User: The target is a GrpB family protein from Mesotoga.

Target sequence: MRGKPVIVEEYSTAWPRLFKEEAERISASLNELQKTIEHIGSTAVPGLQAKPVIDIMIGVSSLEQADSCVPSIERTGYLYSPEHEDSMPERRYFERSGSEIYYHVHMVVFGSKFWKEHIFFRNYLR

Starting antibody Fv, numbered sequentially along each chain: VH: EVQLQESGTELVKPGASVKISCKASGYTFTYYNMHWVKQRPEQGLEWIGYINPSSGSTKYNEKFKVKATLTADQSSSTAYMQLNSLTSEDSAVYFCKRRTLESGEPDYWGQGTTLTVSS VL: DIELTQSPSSLSASLGGKVTITCKASQDIYDVLGWYQHKPGKGPRLLIHYASELQPGIPSRFRGSGSGRDYSFSISNLEGGDIATYYCLQFFDGFTFGGGTKLEIK

This is the structural model for those sequences.
């Protein structure tokens, strides 16, 4: 992953579209293994200033299923980053840099605490 | 606007084959699996299977594995279901249905194709 | 293959009343279940997704609950427009519809 400085920007109406296009690419590679793909984080809240990071949360049936999806996610151009799993064992994490936007994928068990908290927080702010 | 347009009503004889179409518009066809569902008034709804239009990969309900063949044509954004060796049990309404990505996203179905198998 | 046992197969209820339909899966499906309304001559209509999430535009008198293998769907304050057949659908592994519940208003 390249460590570019990331600056808070005004809300961009392109962020929902960029999420949708990326979710479509990822979903095609997972072939029904994902239960849902959600836009989360600050860029998922219309009108909110945010660093230009598209946070994508993928709900799966188990962490074992998440592990089985790693090759498929990597084939779409993501880098699997397991080094944080000691502190966050409930998540599998991936990163990809676009030309002007960063993408983070959080693969978690659907309906888990992580999933519920991020969905509720996003929906509350919307 | 996402639309799924199915082929029209079919009247066929027992033993024949039929190919039902589902033309997609308003989205990128290859990014979403297409599902097929059989509906009979007294037997309810039954899932037949799906196709991944980008890879051609399919999955079938075991009940329909021999009866149905799912294909897709990327150039026309059209999914197809062929039903073989038709009997009266195949008389039904057949729906195509697009995979939903996100919670809260609308659920997209074709209008249904009525197939009648009679001598 | 995941089986869904939906009960009852038919219901008769009064306007303004409440009905409850159950759906039991042959294994855990982790809330990966939807509830559909189907009226003759129309395509199925999704009411509840992921066991309990009400779809946009669906009245809150429709409600879903449950977890694991055991799921419930209820309709409160029944209206004539609720006459339909209702189905659960699991989409955890493949797709399986429940057998359906025909609702009549007497």
């Amino acid at each position: 992953m390249r460590g570019k400085p990331v600056i808070v920007e005004e809300y961009s109406t392109a962020w929902p579209r960029l999420f949708k296009e990326e979710a479509e690419r990822i979903s095609a590679s997972l072939n029904e293994l994902q239960k849902t793909i959600e836009h989360i984080g600050s860029t998922a809240v219309p009108g909110l200033q945010a660093k230009p990071v598209i946070d994508i949360m993928i709900g799966v049936s188990s962490l074992e299923q998440a592990d089985s999806c790693v090759p498929s996610i990597e084939r779409t151009g993501y880098l699997y980053s397991p080094e944080h799993e000691d502190s966050m064992p409930e998540r599998r994490y991936f990163e990809r840099s676009g030309s002007e936007i960063y993408y983070h994928v959080h693969m978690v068990v659907f309906g888990s605490k992580f999933w519920k908290e991020h969905i509720f927080f996003r929906n509350y702010l919307r | 606007e996402v639309q799924l347009q199915e082929s029209g009503t079919e009247l066929v004889k027992p033993g024949a084959s039929v190919k039902i179409s589902c033309k997609a518009s308003g989205y990128t066809f290859t990014y979403y699996n297409m599902h097929w569902v059989k509906q009979r008034p007294e037997q309810g709804l039954e899932w037949i299977g799906y196709i991944n239009p980008s890879s051609g990969s399919t999955k079938y309900n075991e009940k329909f594995k021999v009866k149905a063949t799912l294909t897709a044509d990327q150039s026309s954004s059209t999914a197809y279901m062929q039903l073989n060796s038709l009997t009266s049990e195949d008389s039904a309404v057949y729906f195509c249905k697009r995979r939903t990505l996100e919670s809260g996203e609308p659920d997209y179905w074709g209008q249904g194709t009525t197939l009648t198998v009679s001598s | 293959d995941i089986e869904l046992t939906q009960s009852p197969s038919s219901l008769s209820a009064s306007l303004g009343g409440k009905v409850t339909i159950t759906c039991k899966a042959s294994q855990d499906i982790y809330d990966v279940l939807g509830w559909y309304q189907h009226k003759p001559g129309k395509g199925p209509r999704l009411l509840i997704h992921y066991a309990s999430e009400l779809q946009p535009g669906i009245p809150s008198r429709f409600r879903g609950s449950g977890s694991g293998r055991d799921y419930s769907f209820s309709i409160s304050n029944l209206e004539g427009g609720d006459i339909a057949t209702y189905y659960c659908l699991q989409f955890f592994d493949g797709f399986t519809f429940g057998g359906g519940t025909k609702l009549e208003i007497k």

Model: All structures and outcomes here are computed predictions, and none is confirmed by measurement.

User: What does histidine in place of VH Asn52, in CDR-H2, do?

Model: It is predicted to be very damaging. The asparagine hydrogen-bonds to target Asn31, and with histidine no reliable pose emerges. A ring may be unable to place its polar atoms where the small amide does.

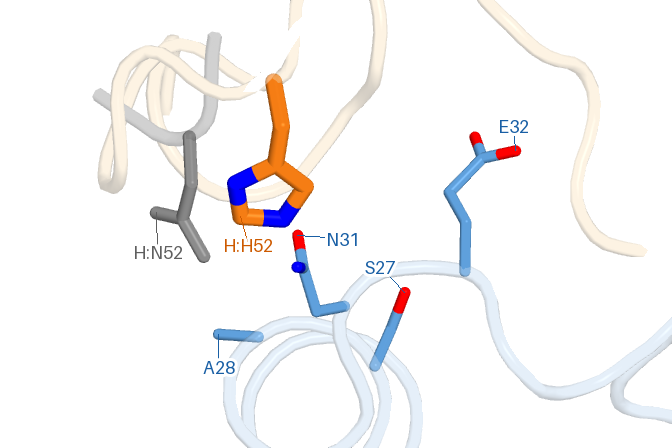
Histidine in place of VH Asn52 near target Asn31 and Glu32, with the old side chain gray, the new one orange and target residues blue. Each close-up shows one of several predicted models, with close polar atoms joined by dashes; the text counts only contacts that most of the models share.

User: And arginine in place of VH Tyr31, in CDR-H1?

Model: Predicted affinity is much lower. The tyrosine rests against Glu24 on a target helix, while the arginine variant has no dependable placement. Arginine could pair with glutamate, but a broad ring perhaps suits this surface better.

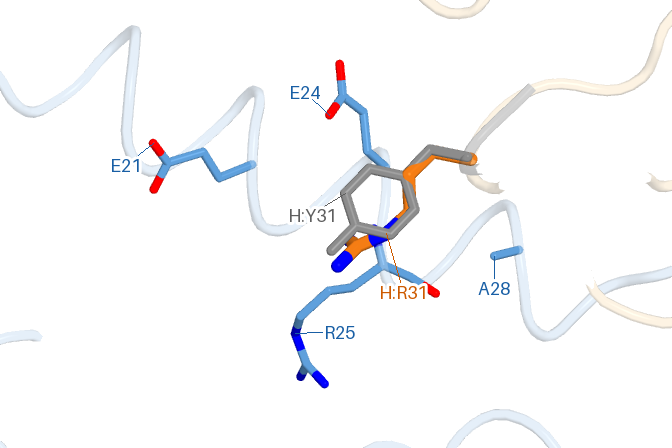
Arginine in place of VH Tyr31, beside target Glu24 and Arg25.

User: How about tyrosine in place of VH Glu102, in CDR-H3?

Model: That ranks far worse. The glutamate lies against target Phe19, which might seem a good partner for an aromatic ring, yet the variant's pose is uncertain. The original contact does not explain the loss.

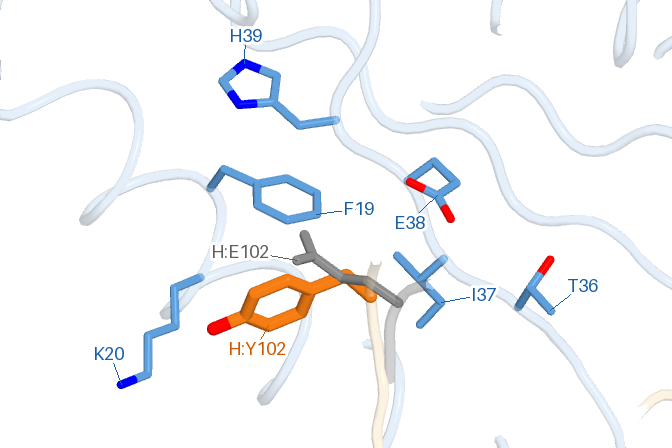
Tyrosine in place of VH Glu102, near target Phe19, Glu38 and His39.

User: What about phenylalanine in place of VH Asn52, with tryptophan in place of VL Phe92 in CDR-L3?

Model: The pair is computed to be strongly unfavorable, with no convincing pose. Phenylalanine cannot make Asn52's hydrogen bond, and tryptophan enlarges a ring that sits against target Lys35 and Ser61. Either could be responsible.

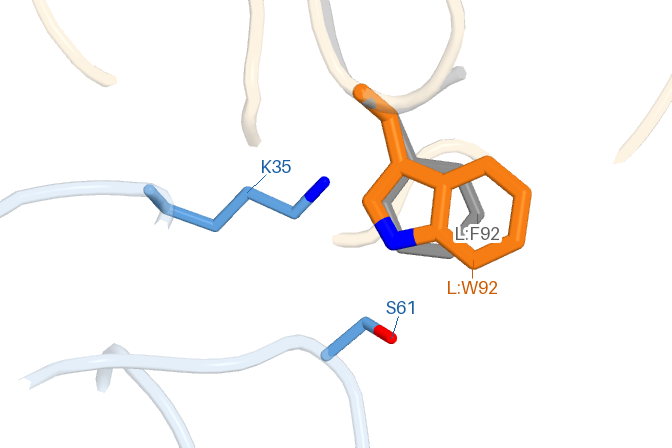
Tryptophan in place of VL Phe92, overlaid on the earlier pose near target Lys35 and Ser61.

User: Lysine in place of VH Asn52, with leucine in place of VL Phe95?

Model: This is expected to reduce affinity sharply, and the binder is not placed reliably. Asn52's amide is gone again, whereas Phe95 only grazes target Glu32. That makes the lysine the likelier cause, though the changes are not separated.

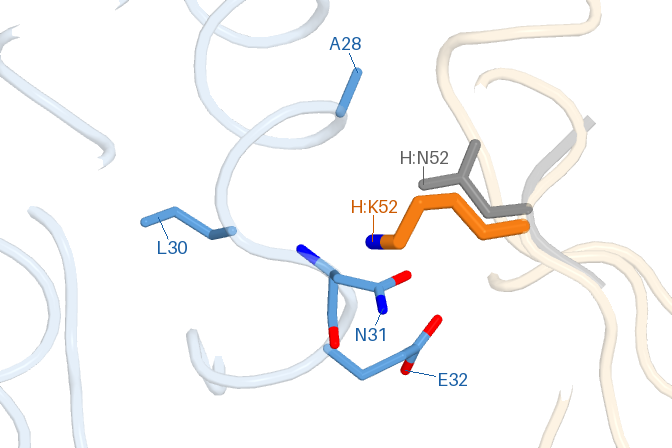
Lysine in place of VH Asn52, overlaid on the earlier pose near target Asn31 and Glu32.

User: What happens with leucine in place of VL Phe92?

Model: It ranks much worse and yields no trustworthy pose. Phe92 hydrogen-bonds to target Lys35 through its backbone, which leucine could also do, so the missing ring surface against Lys35 and Ser61 probably matters more.

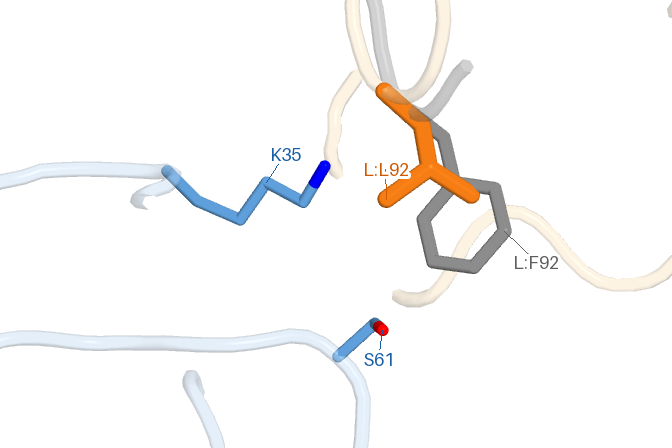
Leucine in place of VL Phe92, overlaid on the earlier pose beside target Lys35 and Ser61.

User: And lysine in place of VH Thr30, with tyrosine in place of VL Phe95?

Model: The pair is predicted to be advantageous and becomes the running best. Thr30 and Phe95 only brush target Ala28 and Glu32, respectively, and neither replacement holds a steady contact. VH Tyr31 gains packing on target Arg25, but the contacts give no clear explanation.

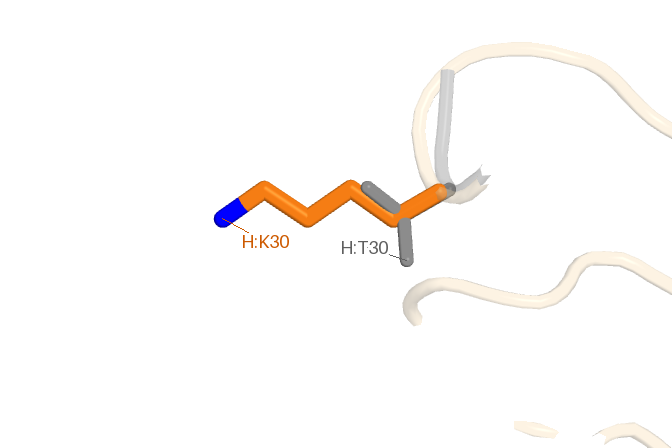
Lysine in place of VH Thr30, with no target residue close enough to draw.

User: On that design, what does valine in place of VH Leu101 do?

Model: Predicted affinity drops steeply. This CDR-H3 leucine nestles against Ala23 and Glu24 on the target helix. Valine gives no reliable pose, plausibly because its shorter, branched shape fits that surface poorly.

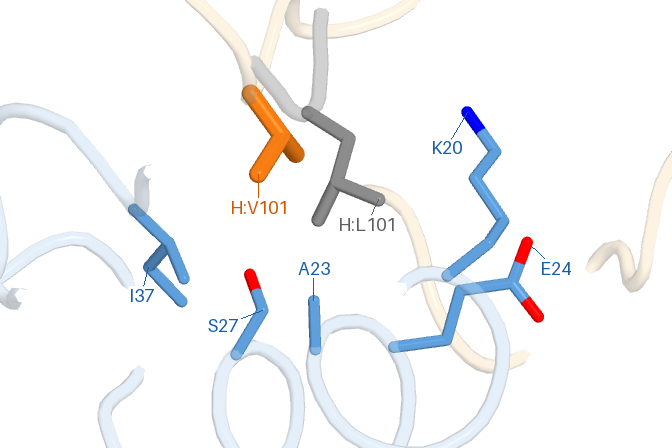
Valine in place of VH Leu101, near target Ala23, Glu24 and Ile37.

User: Tyrosine in place of VH Asn52?

Model: It is computed to be highly unfavorable, leaving the pose unresolved. Asn52 both touches and hydrogen-bonds to target Asn31, and tyrosine's hydroxyl probably lies too far out to substitute.

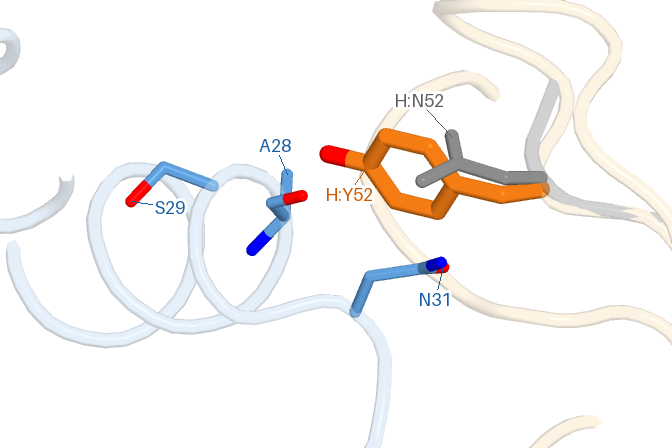
Tyrosine in place of VH Asn52, overlaid on the earlier pose near target Ala28 and Asn31.

User: How does histidine in place of VH Arg99, in CDR-H3, fare?

Model: It ranks far worse. Arginine forms a salt bridge with target Glu32 and a hydrogen bond to the Gln34 backbone. Histidine bonds to the Lys35 backbone instead, the pose shifts, and VH Asn33 loses its hydrogen bonds to target Asn31 and Glu32. A few contacts appear elsewhere, but the stiff ring seems a poor fit for this target loop.

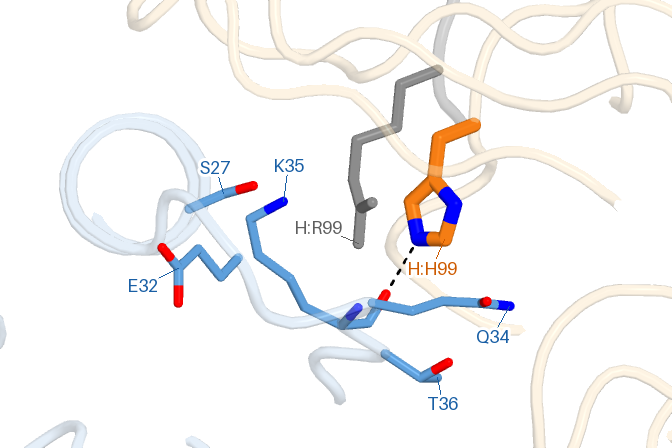
Histidine in place of VH Arg99, beside target Glu32, Gln34 and Lys35.

User: What about phenylalanine back in place of VL Tyr95?

Model: This is expected to enhance affinity and gives a new running best. Phenylalanine skims target Glu32, where tyrosine has no steady contact. The VL Phe91 backbone gains a hydrogen bond to target Lys35, while VL Phe92 stops packing on it. Only VH Lys30 now differs from the start, so it accounts for the net predicted gain.

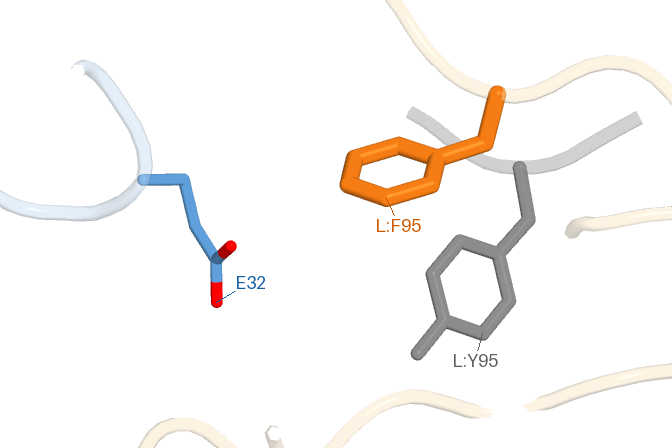
Phenylalanine in place of VL Tyr95, near target Glu32.

User: And threonine in place of VH Asn52?

Model: It is predicted to be severely damaging, with no credible pose. Here the asparagine hydrogen-bonds to both target Asn31 and the Ala28 backbone. Being small and polar is apparently not enough, which suggests the amide's exact geometry matters.

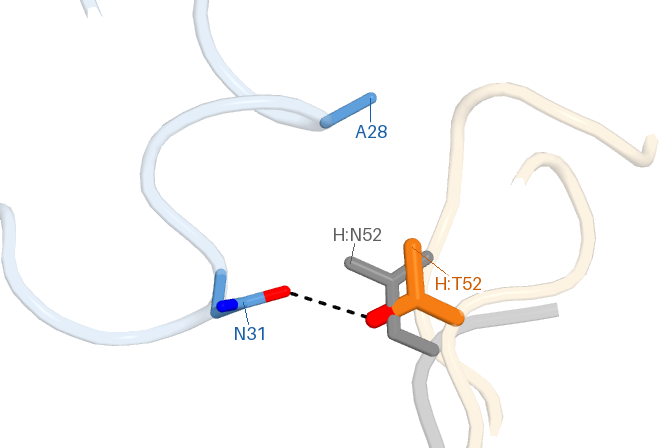
Threonine in place of VH Asn52, beside target Ala28 and Asn31.

User: What does aspartate in place of VH Asn33, in CDR-H1, do?

Model: Predicted affinity is higher, and the change is carried forward. Asparagine hydrogen-bonds to target Asn31 and Glu32, whereas aspartate forms a salt bridge with Lys35. Nearby bonds rearrange: VH His35 lets go of target Glu32, and VH Asn52 and Ser55 gain bonds to the target's Leu30 backbone and Asn31, respectively. Adding a complementary charge without adding bulk likely helps.

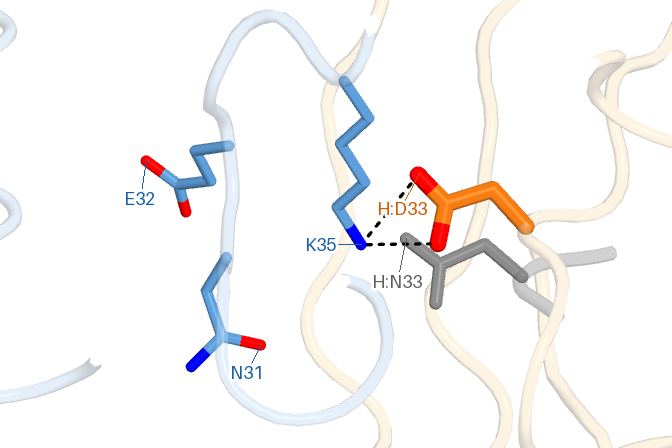
Aspartate in place of VH Asn33, near target Asn31, Glu32 and Lys35.

User: Then glutamine in place of VH Asp33?

Model: That ranks much worse, and the pose becomes uncertain. Glutamine is longer and neutral, so it cannot keep the salt bridge to target Lys35. Since neutral asparagine does support a pose, length may matter as well as charge.

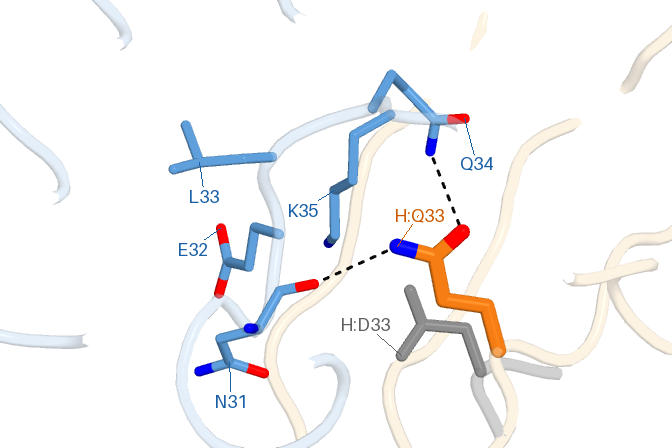
Glutamine in place of VH Asp33, near target Glu32 and Lys35.

User: Tyrosine in place of VH Leu101?

Model: It is expected to reduce affinity greatly, with no dependable pose. Leucine packs against target Ala23, Glu24 and Ser27 while its backbone pairs with that of Ile37. With smaller valine also faring badly, this spot seems selective for size and shape.

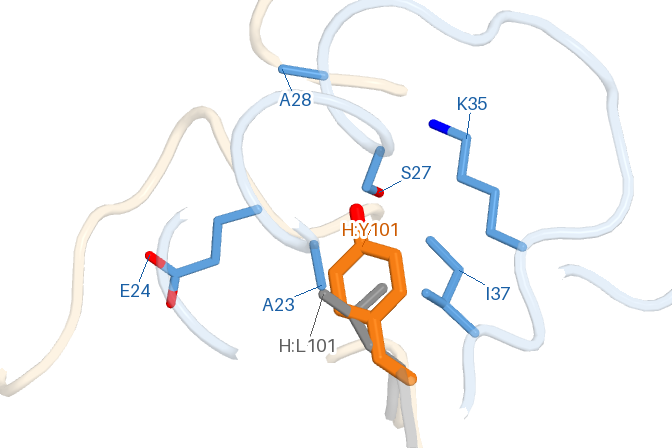
Tyrosine in place of VH Leu101, overlaid on the earlier pose near target Ala23, Ser27 and Ile37.

User: And glutamine in place of VH Arg99?

Model: It is computed to be favorable and becomes the running best. In this background, arginine has no salt bridge to target Glu32, bonding instead to Thr36 and the Lys35 backbone. Glutamine hydrogen-bonds to Ser27 and lies against Lys35. VH Tyr50 and VL Phe92 gain hydrogen bonds to the same target loop, though VH Leu101 loses contact with target Glu24. Unlike histidine, glutamine is flexible, and shedding a positive charge beside Lys35 may also help.

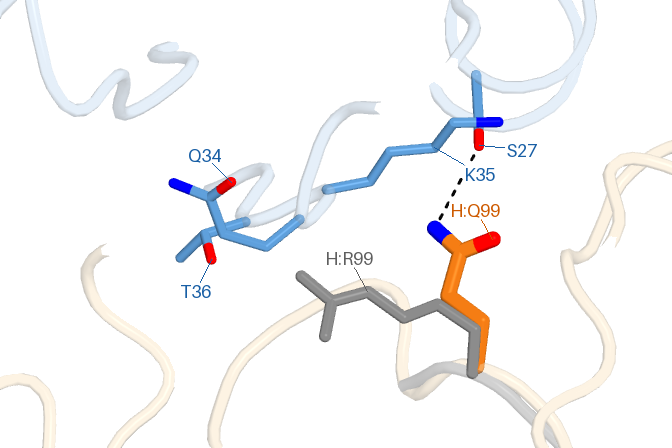
Glutamine in place of VH Arg99, near target Ser27, Lys35 and Thr36.

User: Which design is best overall, and what does this target want?

Model: The best carries VH Lys30, Asp33 and Gln99, with VL unchanged. It ranks far better than the start, and its interface is predicted with confidence.

Final sequence: VH: EVQLQESGTELVKPGASVKISCKASGYTFKYYDMHWVKQRPEQGLEWIGYINPSSGSTKYNEKFKVKATLTADQSSSTAYMQLNSLTSEDSAVYFCKRQTLESGEPDYWGQGTTLTVSS VL: DIELTQSPSSLSASLGGKVTITCKASQDIYDVLGWYQHKPGKGPRLLIHYASELQPGIPSRFRGSGSGRDYSFSISNLEGGDIATYYCLQFFDGFTFGGGTKLEIK

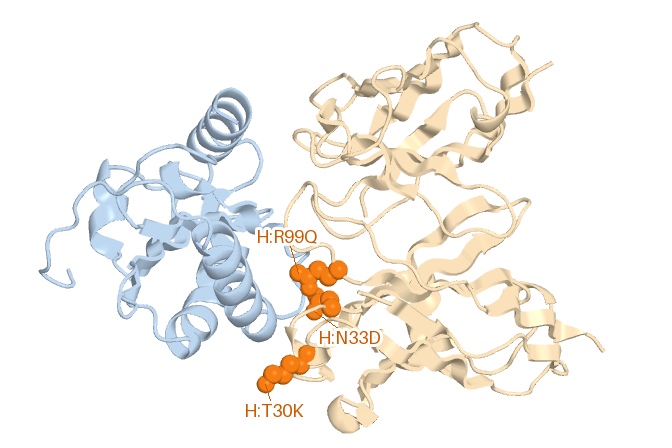
The final complex, with the target pale blue, the binder pale orange and side chains that differ from the start as orange spheres.

The predictions favor compact polar groups along the target stretch from Ser27 to Lys35: VH Asn52 bonding to Asn31 and nearby backbone, VH Asp33 pairing with Lys35 and, alongside that aspartate, neutral VH Gln99. They also favor VH Lys30, for reasons the contacts leave open.

Packing is best served by VH Tyr31 against target Glu24 and Ala28, VH Leu101 against Ala23, and VL Phe92 against Ser61 and Phe110. VH Glu102 is worth keeping, as it touches target Phe19 and, in the final model, forms a salt bridge with Arg122 despite lying near Glu38.

The predictions argue against replacing VH Asn52, resizing VH Leu101, putting glutamine at VH 33, introducing rings at VH 99 or 102, or giving up the rings at VH 31 and VL 92.